The target is a 4'-phosphopantetheinyl transferase domain-containing protein from Streptomyces sp. CdTB01.

Target sequence: MAARRALRGLLAARFPEAQDADVVYSQHGRPALAGRPDIGISVSHEGDAVAACAALGHAVGLDVQHPPPSVTDSLLRRCARGRAEALRRLPERLRAREFAWLWTVQEACVKAAGTGLAGRPWAIDVPLPALRGTWGPHHWVTLRGRTTVPLSVAYTPLPDRPRVPEST

Starting nanobody, numbered sequentially along the chain: QVKLQESGGGLVQPGGSLRLSCASSVPVVMFDRVGWYRQAPGKQRELVAGIRRFGRAFYADSVKGRFTISRDDAKNTVFLQMNSLTTEDTAVYYCNAGLKYQIPEYDYWGQGTQVTVSS

The predicted pose of the binder on its target:
């Protein structure tokens, strides 16, 4: 899988002692590195777009999303809530693109939290234009200007960092 | 807890139509995919139809042209319109939904609704 290959390349470059660690899955399907719970990882793919991230000492989430072909009013009300009117005023193509940025932030945050739908991504407020911000203990940032497909990352320091000997 | 509740099953004559509904306790847009599976007595559960978050539907070959899946995000409901039914369509129909970042074993399932096609 291309996303796994991207993750392995990132690990080889930035965390070589972890490059061969098995990828395991938590209760909510969030990936983790066996033996290295101190390195947060996330992967995302959508169509031909693939991305991965890793961060020492942080839980992370990452999401990539091609703009949908159209964005209905009910979708805006469900997912963009207090920002729906601002999105509605944009031309349709720009609306879909800005919605995709907003959605990648919401998804990245819930992935970093590891809560699945209990995190209620539709309820996370994302100011427009989506650049950077916070949601609870999570920081989020869009890679606007860095990628052609909307891609966002969220992260938070891990609570009570697990004791993992680096020399093992 | 995420709940999926099916309705609309029943007894129908061959050539008839039924419309199944699946009500979700969370916005349907949250799922990367939602759809329908069915299981006839003594057979494996099989995909019938599904729809992606942003509108792409897909169907099993055995139902193409006869069944139509749709979603109503305002009502948090997924529908399966079943036309030109035959006795081969007799099964329990299950609503299914999955998240983009989860493996299939974490999918959500409804309890099922019986569809019986007989003369």
């Amino acid at each position: 899988m291309a996303a796994r290959r991207a993750l392995r390349g990132l690990l080889a470059a930035r965390f070589p002692e972890a490059q061969d660690a098995d990828v395991v899955y938590s209760q909510h399907g969030r990936p983790a590195l066996a033996g290295r719970p101190d390195i947060g990882i996330s992967v995302s793919h959508e169509g031909d777009a693939v991305a991965a991230c890793a961060a020492l000492g942080h839980a992370v989430g990452l999401d990539v999303q091609h703009p949908p072909p159209s964005v209905t009013d009910s979708l805006l009300r469900r997912c963009a809530r207090g920002r729906a009117e601002a999105l509605r005023r944009l031309p349709e193509r720009l609306r879909a693109r800005e919605f995709a940025w907003l959605w990648t932030v919401q998804e990245a945050c819930v992935k970093a939290a590891g809560t699945g739908l209990a995190g209620r991504p539709w309820a996370i407020d994302v100011p427009l234009p989506a650049l950077r911000g916070t949601w609870g203990p999570h920081h989020w940032v869009t890679l606007r200007g860095r990628t052609t497909v909307p891609l966002s990352v969220a992260y938070t320091p891990l609570p009570d960092r697990p004791r993992v000997p680096e020399s093992t | 807890q995420v709940k999926l509740q099916e309705s609309g099953g029943g007894l129908v004559q061959p050539g008839g139509s039924l419309r199944l509904s699946c009500a979700s306790s969370v916005p349907v847009v949250m799922f990367d995919r939602v759809g329908w599976y069915r299981q006839a007595p003594g057979k494996q559960r099989e995909l019938v139809a599904g729809i992606r978050r942003f509108g792409r539907a897909f169907y099993a070959d055995s139902v193409k042209g006869r069944f139509t899946i749709s979603r109503d995000d305002a009502k948090n409901t997924v529908f399966l319109q079943m036309n030109s039914l035959t006795t081969e369509d007799t099964a329990v129909y299950y609503c299914n939904a999955g998240l983009k970042y989860q493996i299939p074993e974490y999918d959500y399932w409804g309890q099922g609704t019986q569809v019986t096609v007989s003369s």

Every structure and every effect on binding here is computed rather than measured.

## Candidate 1: F54V

The model says F54V, in the binder's CDR2, weakens the interface. An aromatic ring gives way to a small branched side chain, but neither version docks convincingly, so we can't say what is lost. The starting design remains our baseline, the best so far.

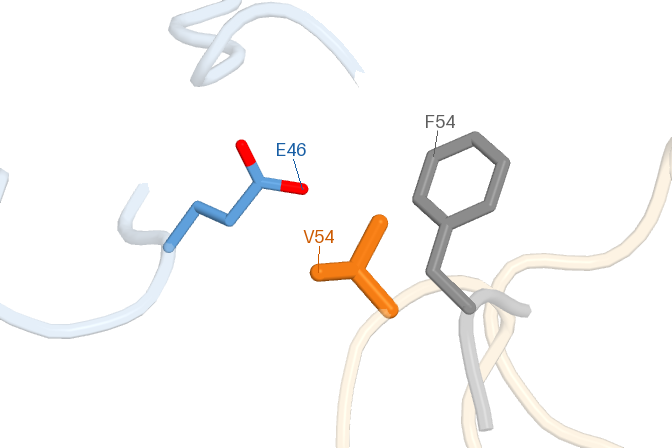
F54V near target E46, with the old binder laid onto the new pose, the old side chain gray, the new one orange and the target blue. Dashes in these pictures mark polar contacts in a single prediction; the text goes by what most predictions agree on, which may be fewer bonds.

## Candidate 2: M30Y and R53F

Now take M30Y in CDR1 with R53F in CDR2: the predicted effect is unfavorable for binding. Both add rings, and one removes a positive charge. With the pose still uncertain, we can't blame either.

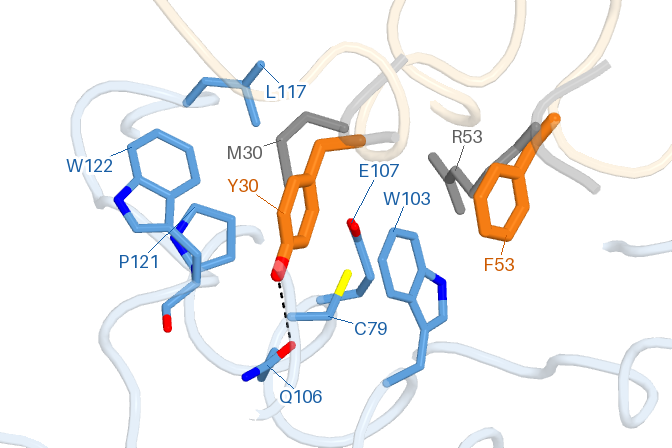
M30Y and R53F with target C79, W103, Q106, E107, L117, P121 and W122.

## Candidate 3: F54L and Y106S

The variant with F54L in CDR2 and Y106S in CDR3 is predicted to bind less tightly than the baseline. Both swaps remove rings, though we have no trustworthy contacts to explain the drop.

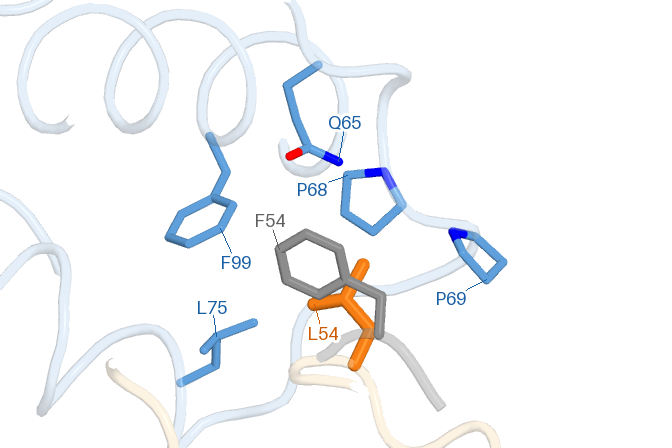
F54L with target Q65, P68, P69, L75 and F99.

## Candidate 4: R56S

According to the model, R56S leaves binding about where it was. Removing this CDR2 charge doesn't settle the binder's placement, and we keep the baseline.

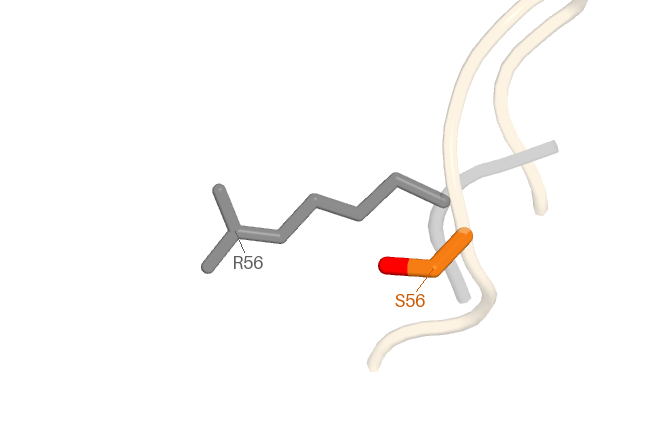
R56S, with no target residue near enough to draw.

## Candidate 5: V29I and F31D

For V29I with F31D, both in CDR1, the computed effect is unfavorable. One enlarges a hydrophobic side chain and the other trades a ring for an acid. The docking is too doubtful to tell us why that hurts.

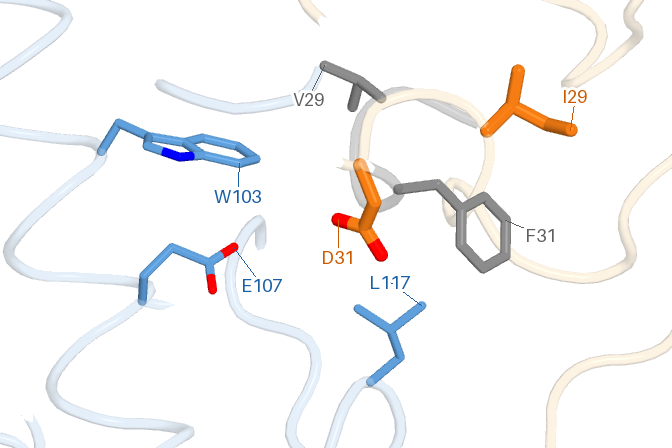
V29I and F31D with target W103, E107 and L117, the old binder overlaid on the new pose.

## Candidate 6: Y106F

The Y106F variant is predicted to bind more tightly than the baseline. We now have a credible pose, with this CDR3 ring lying along target Y25, S26, Q27, H28 and G29. Only a hydroxyl has gone. Perhaps it fits poorly there, but without a reliable earlier pose, that is a guess. Y106F enters the baseline.

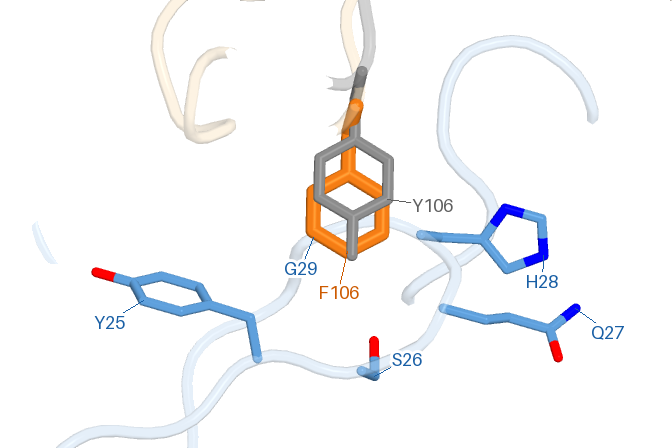
Y106F beside target Y25 through G29.

## Candidate 7: L99Y

The model says L99Y, also in CDR3, strengthens the interface. Leucine touches only target L117. Tyrosine keeps that contact, reaches target G116 and E107, and hydrogen-bonds to E107. Its longer reach and polar tip plausibly suit a spot where a hydrophobic side chain lies near an acid. We carry it forward.

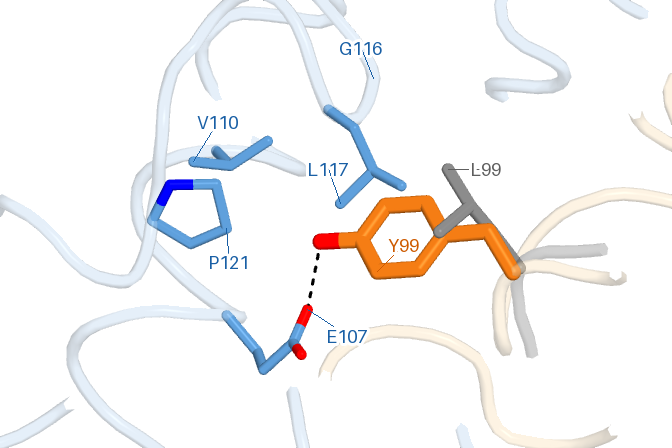
L99Y with target E107, V110, G116, L117 and P121.

## Candidate 8: V26L and F31M

Pair V26L with F31M in CDR1, and the predicted effect is neutral. Leucine keeps valine's contact with target W122 and adds L117, while methionine takes over phenylalanine's contact with L117. Elsewhere, binder F54 reaches target W103 and binder Y101 hydrogen-bonds to target S44, but binder V2 and M30 leave L117. Gains and losses may cancel, and the baseline stays.

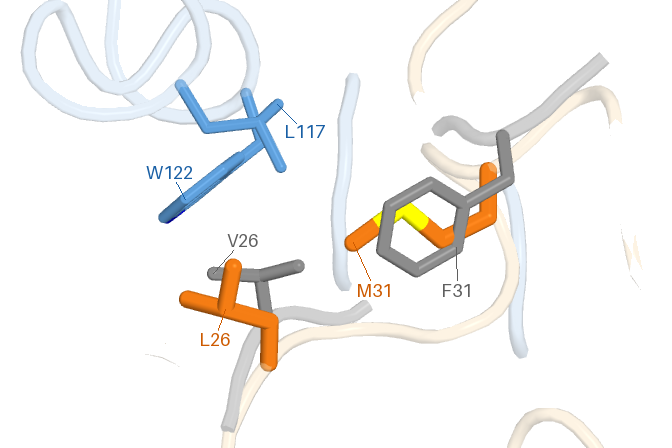
V26L and F31M with target L117 and W122.

## Candidate 9: R53W

The R53W variant is expected to bind less tightly than the baseline. The CDR2 arginine rests against target W103; tryptophan does too, and adds target Q65. However, the binder's framework residue D73 loses its backbone hydrogen bond to target R78. The bulky ring may buy local contact at a cost elsewhere.

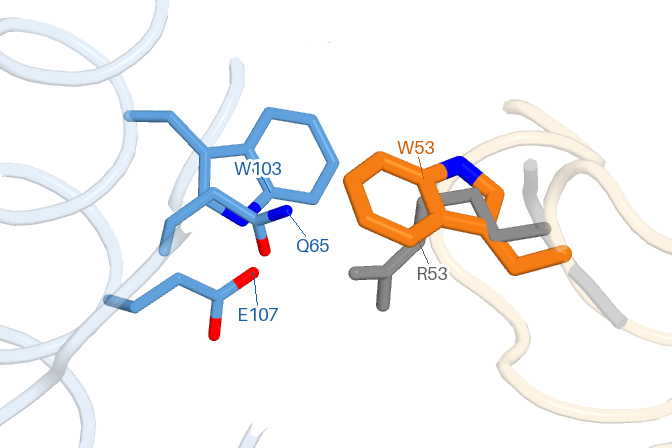
R53W with target Q65, W103 and E107.

## Candidate 10: Y101R and F106R

The model says Y101R and F106R together leave the interface about as strong. Binder position 101 trades contacts with target G29 and K111, and a hydrogen bond to the G116 backbone, for a salt bridge with target E107. Binder position 106 gives up packing against target S26, Q27 and G29 and hydrogen-bonds to the Q27 backbone. Polar bonds seem to compensate for the lost CDR3 rings, but we adopt neither swap.

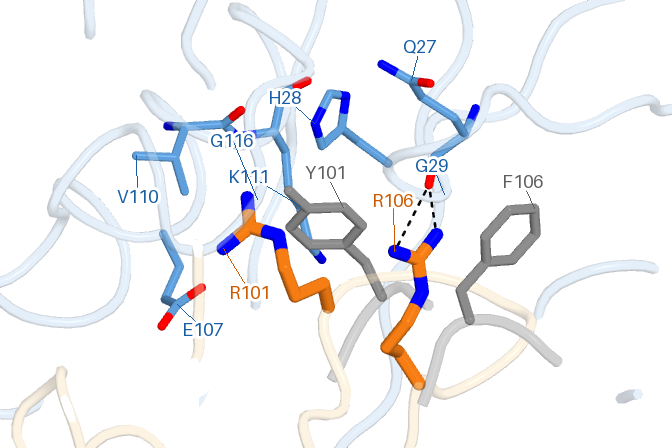
Y101R and F106R with target Q27, H28, G29, E107, V110, K111 and G116.

## Candidate 11: F54Y

For F54Y, the computed effect is neutral. The ring stays against target P68 and P69 but loses L75, while binder Y101 picks up target D63. Aromatic rings sit well on prolines, which may be why tyrosine is tolerated. The baseline keeps phenylalanine.

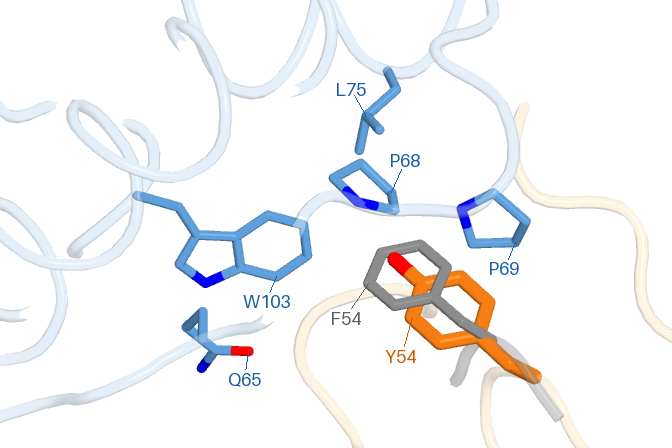
F54Y with target Q65, P68, P69, L75 and W103.

## Candidate 12: F54K

The F54K variant is predicted to bind more weakly than the baseline. Contacts with target P68, P69 and L75 disappear, and lysine finds no lasting partner. This nonpolar patch probably offers little to a flexible, charged side chain.

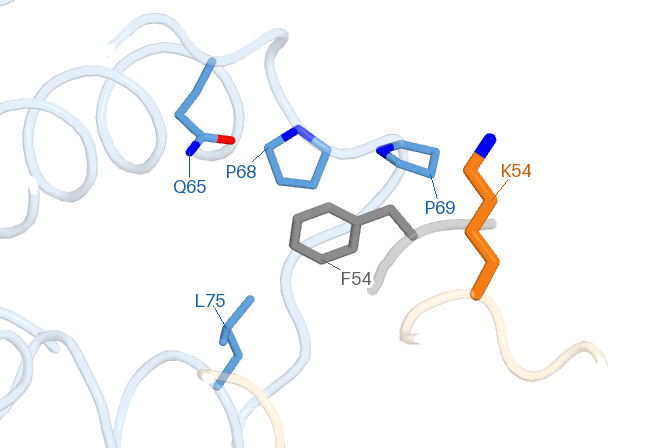
F54K with target Q65, P68, P69 and L75.

## Candidate 13: V26L

The model says V26L alone weakens the interface. Leucine again adds target L117 to its W122 contact, and binder V2 again loses L117. Binder R53 gains a salt bridge with target E107, and binder F54 reaches target F99, so the contacts don't readily explain the decline. Since candidate 8 is neutral on this same baseline, F31M appears to offset leucine's cost there.

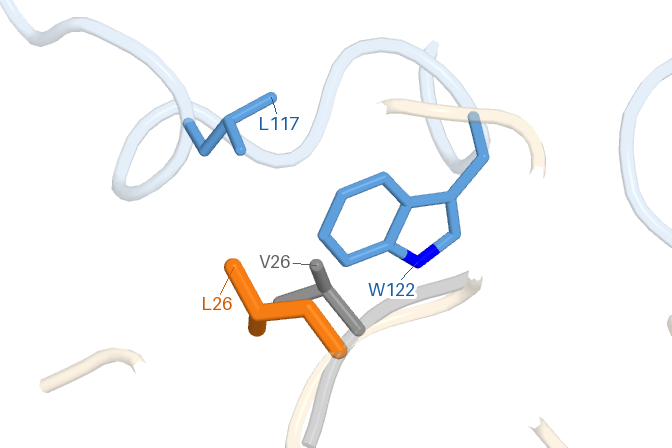
V26L with target L117 and W122.

## Candidate 14: I103L and D107N

Combine I103L and D107N in CDR3, and the predicted effect is favorable. Leucine touches target Y25, as isoleucine does, and binder position 107 has no stable partner before or after losing its charge. Binder Y101, though, gains a hydrogen bond to target S44 and contact with target D63. The loop may settle differently, but we can't credit either swap alone. Both join the baseline.

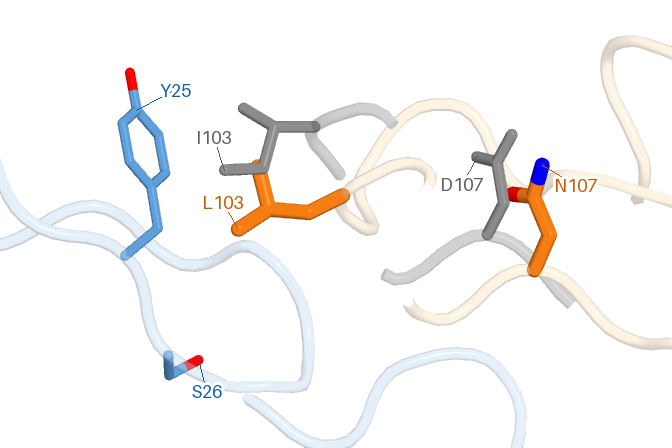
I103L and D107N with target Y25 and S26.

## Candidate 15: P27D and R53K

The variant with P27D in CDR1 and R53K in CDR2 is predicted to bind far less tightly than the baseline. Beforehand, the proline sits against target R78 and W122, and the arginine against target W103. Afterward, the model can't place the binder reliably. Replacing a rigid, nonpolar ring with an acid could unsettle CDR1, though lysine may contribute too.

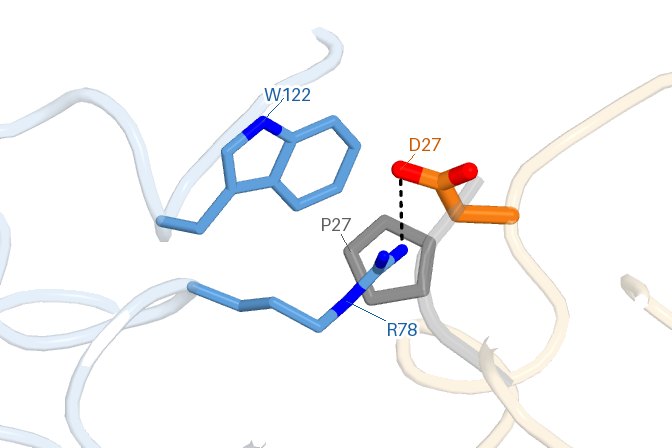
P27D with target R78 and W122.

## Candidate 16: R53K and K100I

The model says R53K with K100I in CDR3 weakens the interface. The new lysine keeps contact with target W103 and hydrogen-bonds to target Q65. Isoleucine touches target K111 but can't make the old lysine's hydrogen bond to the target's H45 backbone. Binder Y101 also loses its hydrogen bonds to target S44 and D63, meeting G29 and R30 instead. Those lost bonds may explain the drop, although neither swap is tested alone.

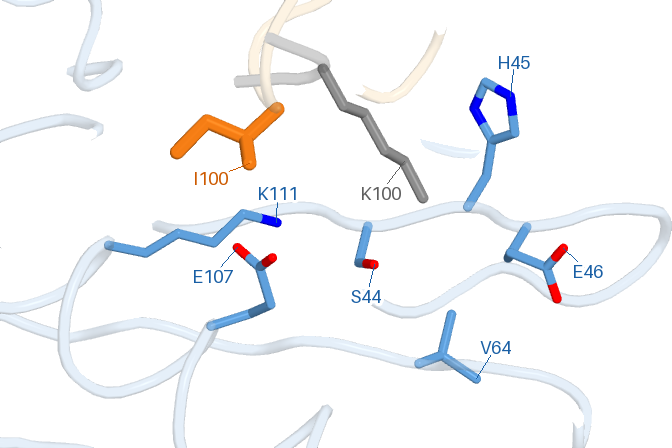
K100I with target S44, H45, E46, V64, E107 and K111.

## Candidate 17: V34T and P104L

For V34T in CDR1 with P104L in CDR3, the computed effect is strongly favorable. Where proline has no consistent contact, leucine reaches target Y25 and G29. Binder position 34 has no steady partner either way.

The whole pose shifts. Binder F54 gains target F99 and W103, and binder D73 gains target S74. Meanwhile, binder V2 and F31 leave target L117, and binder Y99 loses its hydrogen bond to target E107. Leucine's added surface and freer backbone offer a tempting explanation, but threonine could act indirectly. We keep both.

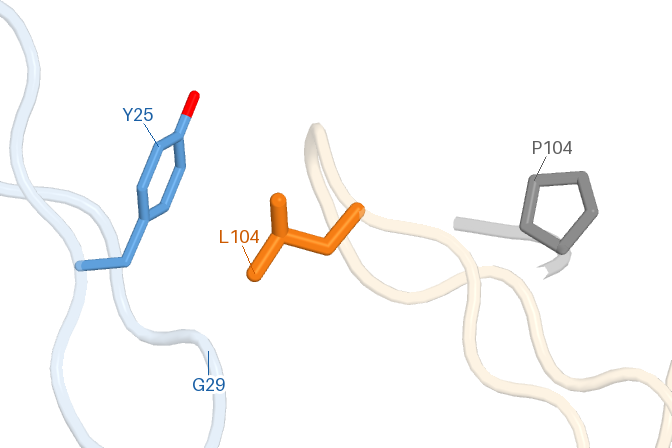
P104L with target Y25 and G29, the old binder overlaid on the new pose.

## The resulting design

That gives us our best design overall, carrying V34T, L99Y, I103L, P104L, Y106F and D107N. It is predicted to bind far better than the start, with a confidently modelled interface.

Its sequence: QVKLQESGGGLVQPGGSLRLSCASSVPVVMFDRTGWYRQAPGKQRELVAGIRRFGRAFYADSVKGRFTISRDDAKNTVFLQMNSLTTEDTAVYYCNAGYKYQLLEFNYWGQGTQVTVSS

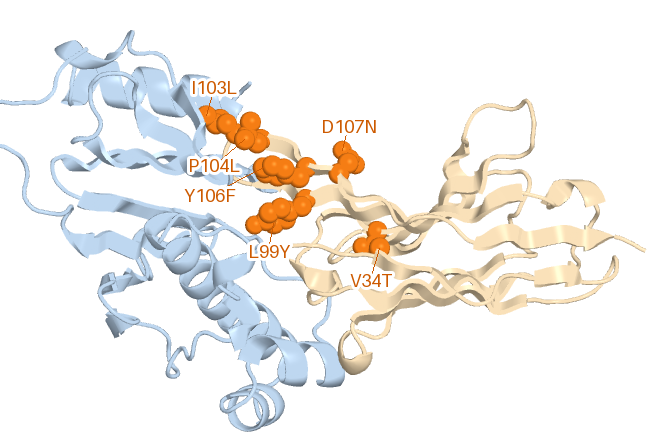
The whole final complex, with the target pale blue, the binder pale orange and side chains that differ from the start as orange spheres.

So what does this target want? The predictions favor nonpolar CDR1 side chains, V26, P27, V29 and M30, over the target patch that includes L75, W103, L117, P121 and W122. In CDR2, they favor R53 against target W103 and an aromatic ring at 54 near target P68. The binder's framework contributes too, with D73, A74 and N76 hydrogen-bonding to target R78.

In CDR3, they favor Y99 against target L117, and leucines at 103 and 104 around target Y25, though each leucine arrives with a companion swap. Binder Y101 lies against target H28, G29, K111 and G116, while binder Q102 supplies hydrogen bonds to target S42 and the V43 backbone. Phenylalanine is preferred to tyrosine at binder position 106, although it isn't among the final contacts.

The predictions discourage lysine or valine at binder position 54, tryptophan at 53, leucine alone at 26, and R53K paired with K100I or especially P27D. They favor a larger side chain only where the interface as a whole benefits, because extra local contact can come with weaker predicted binding.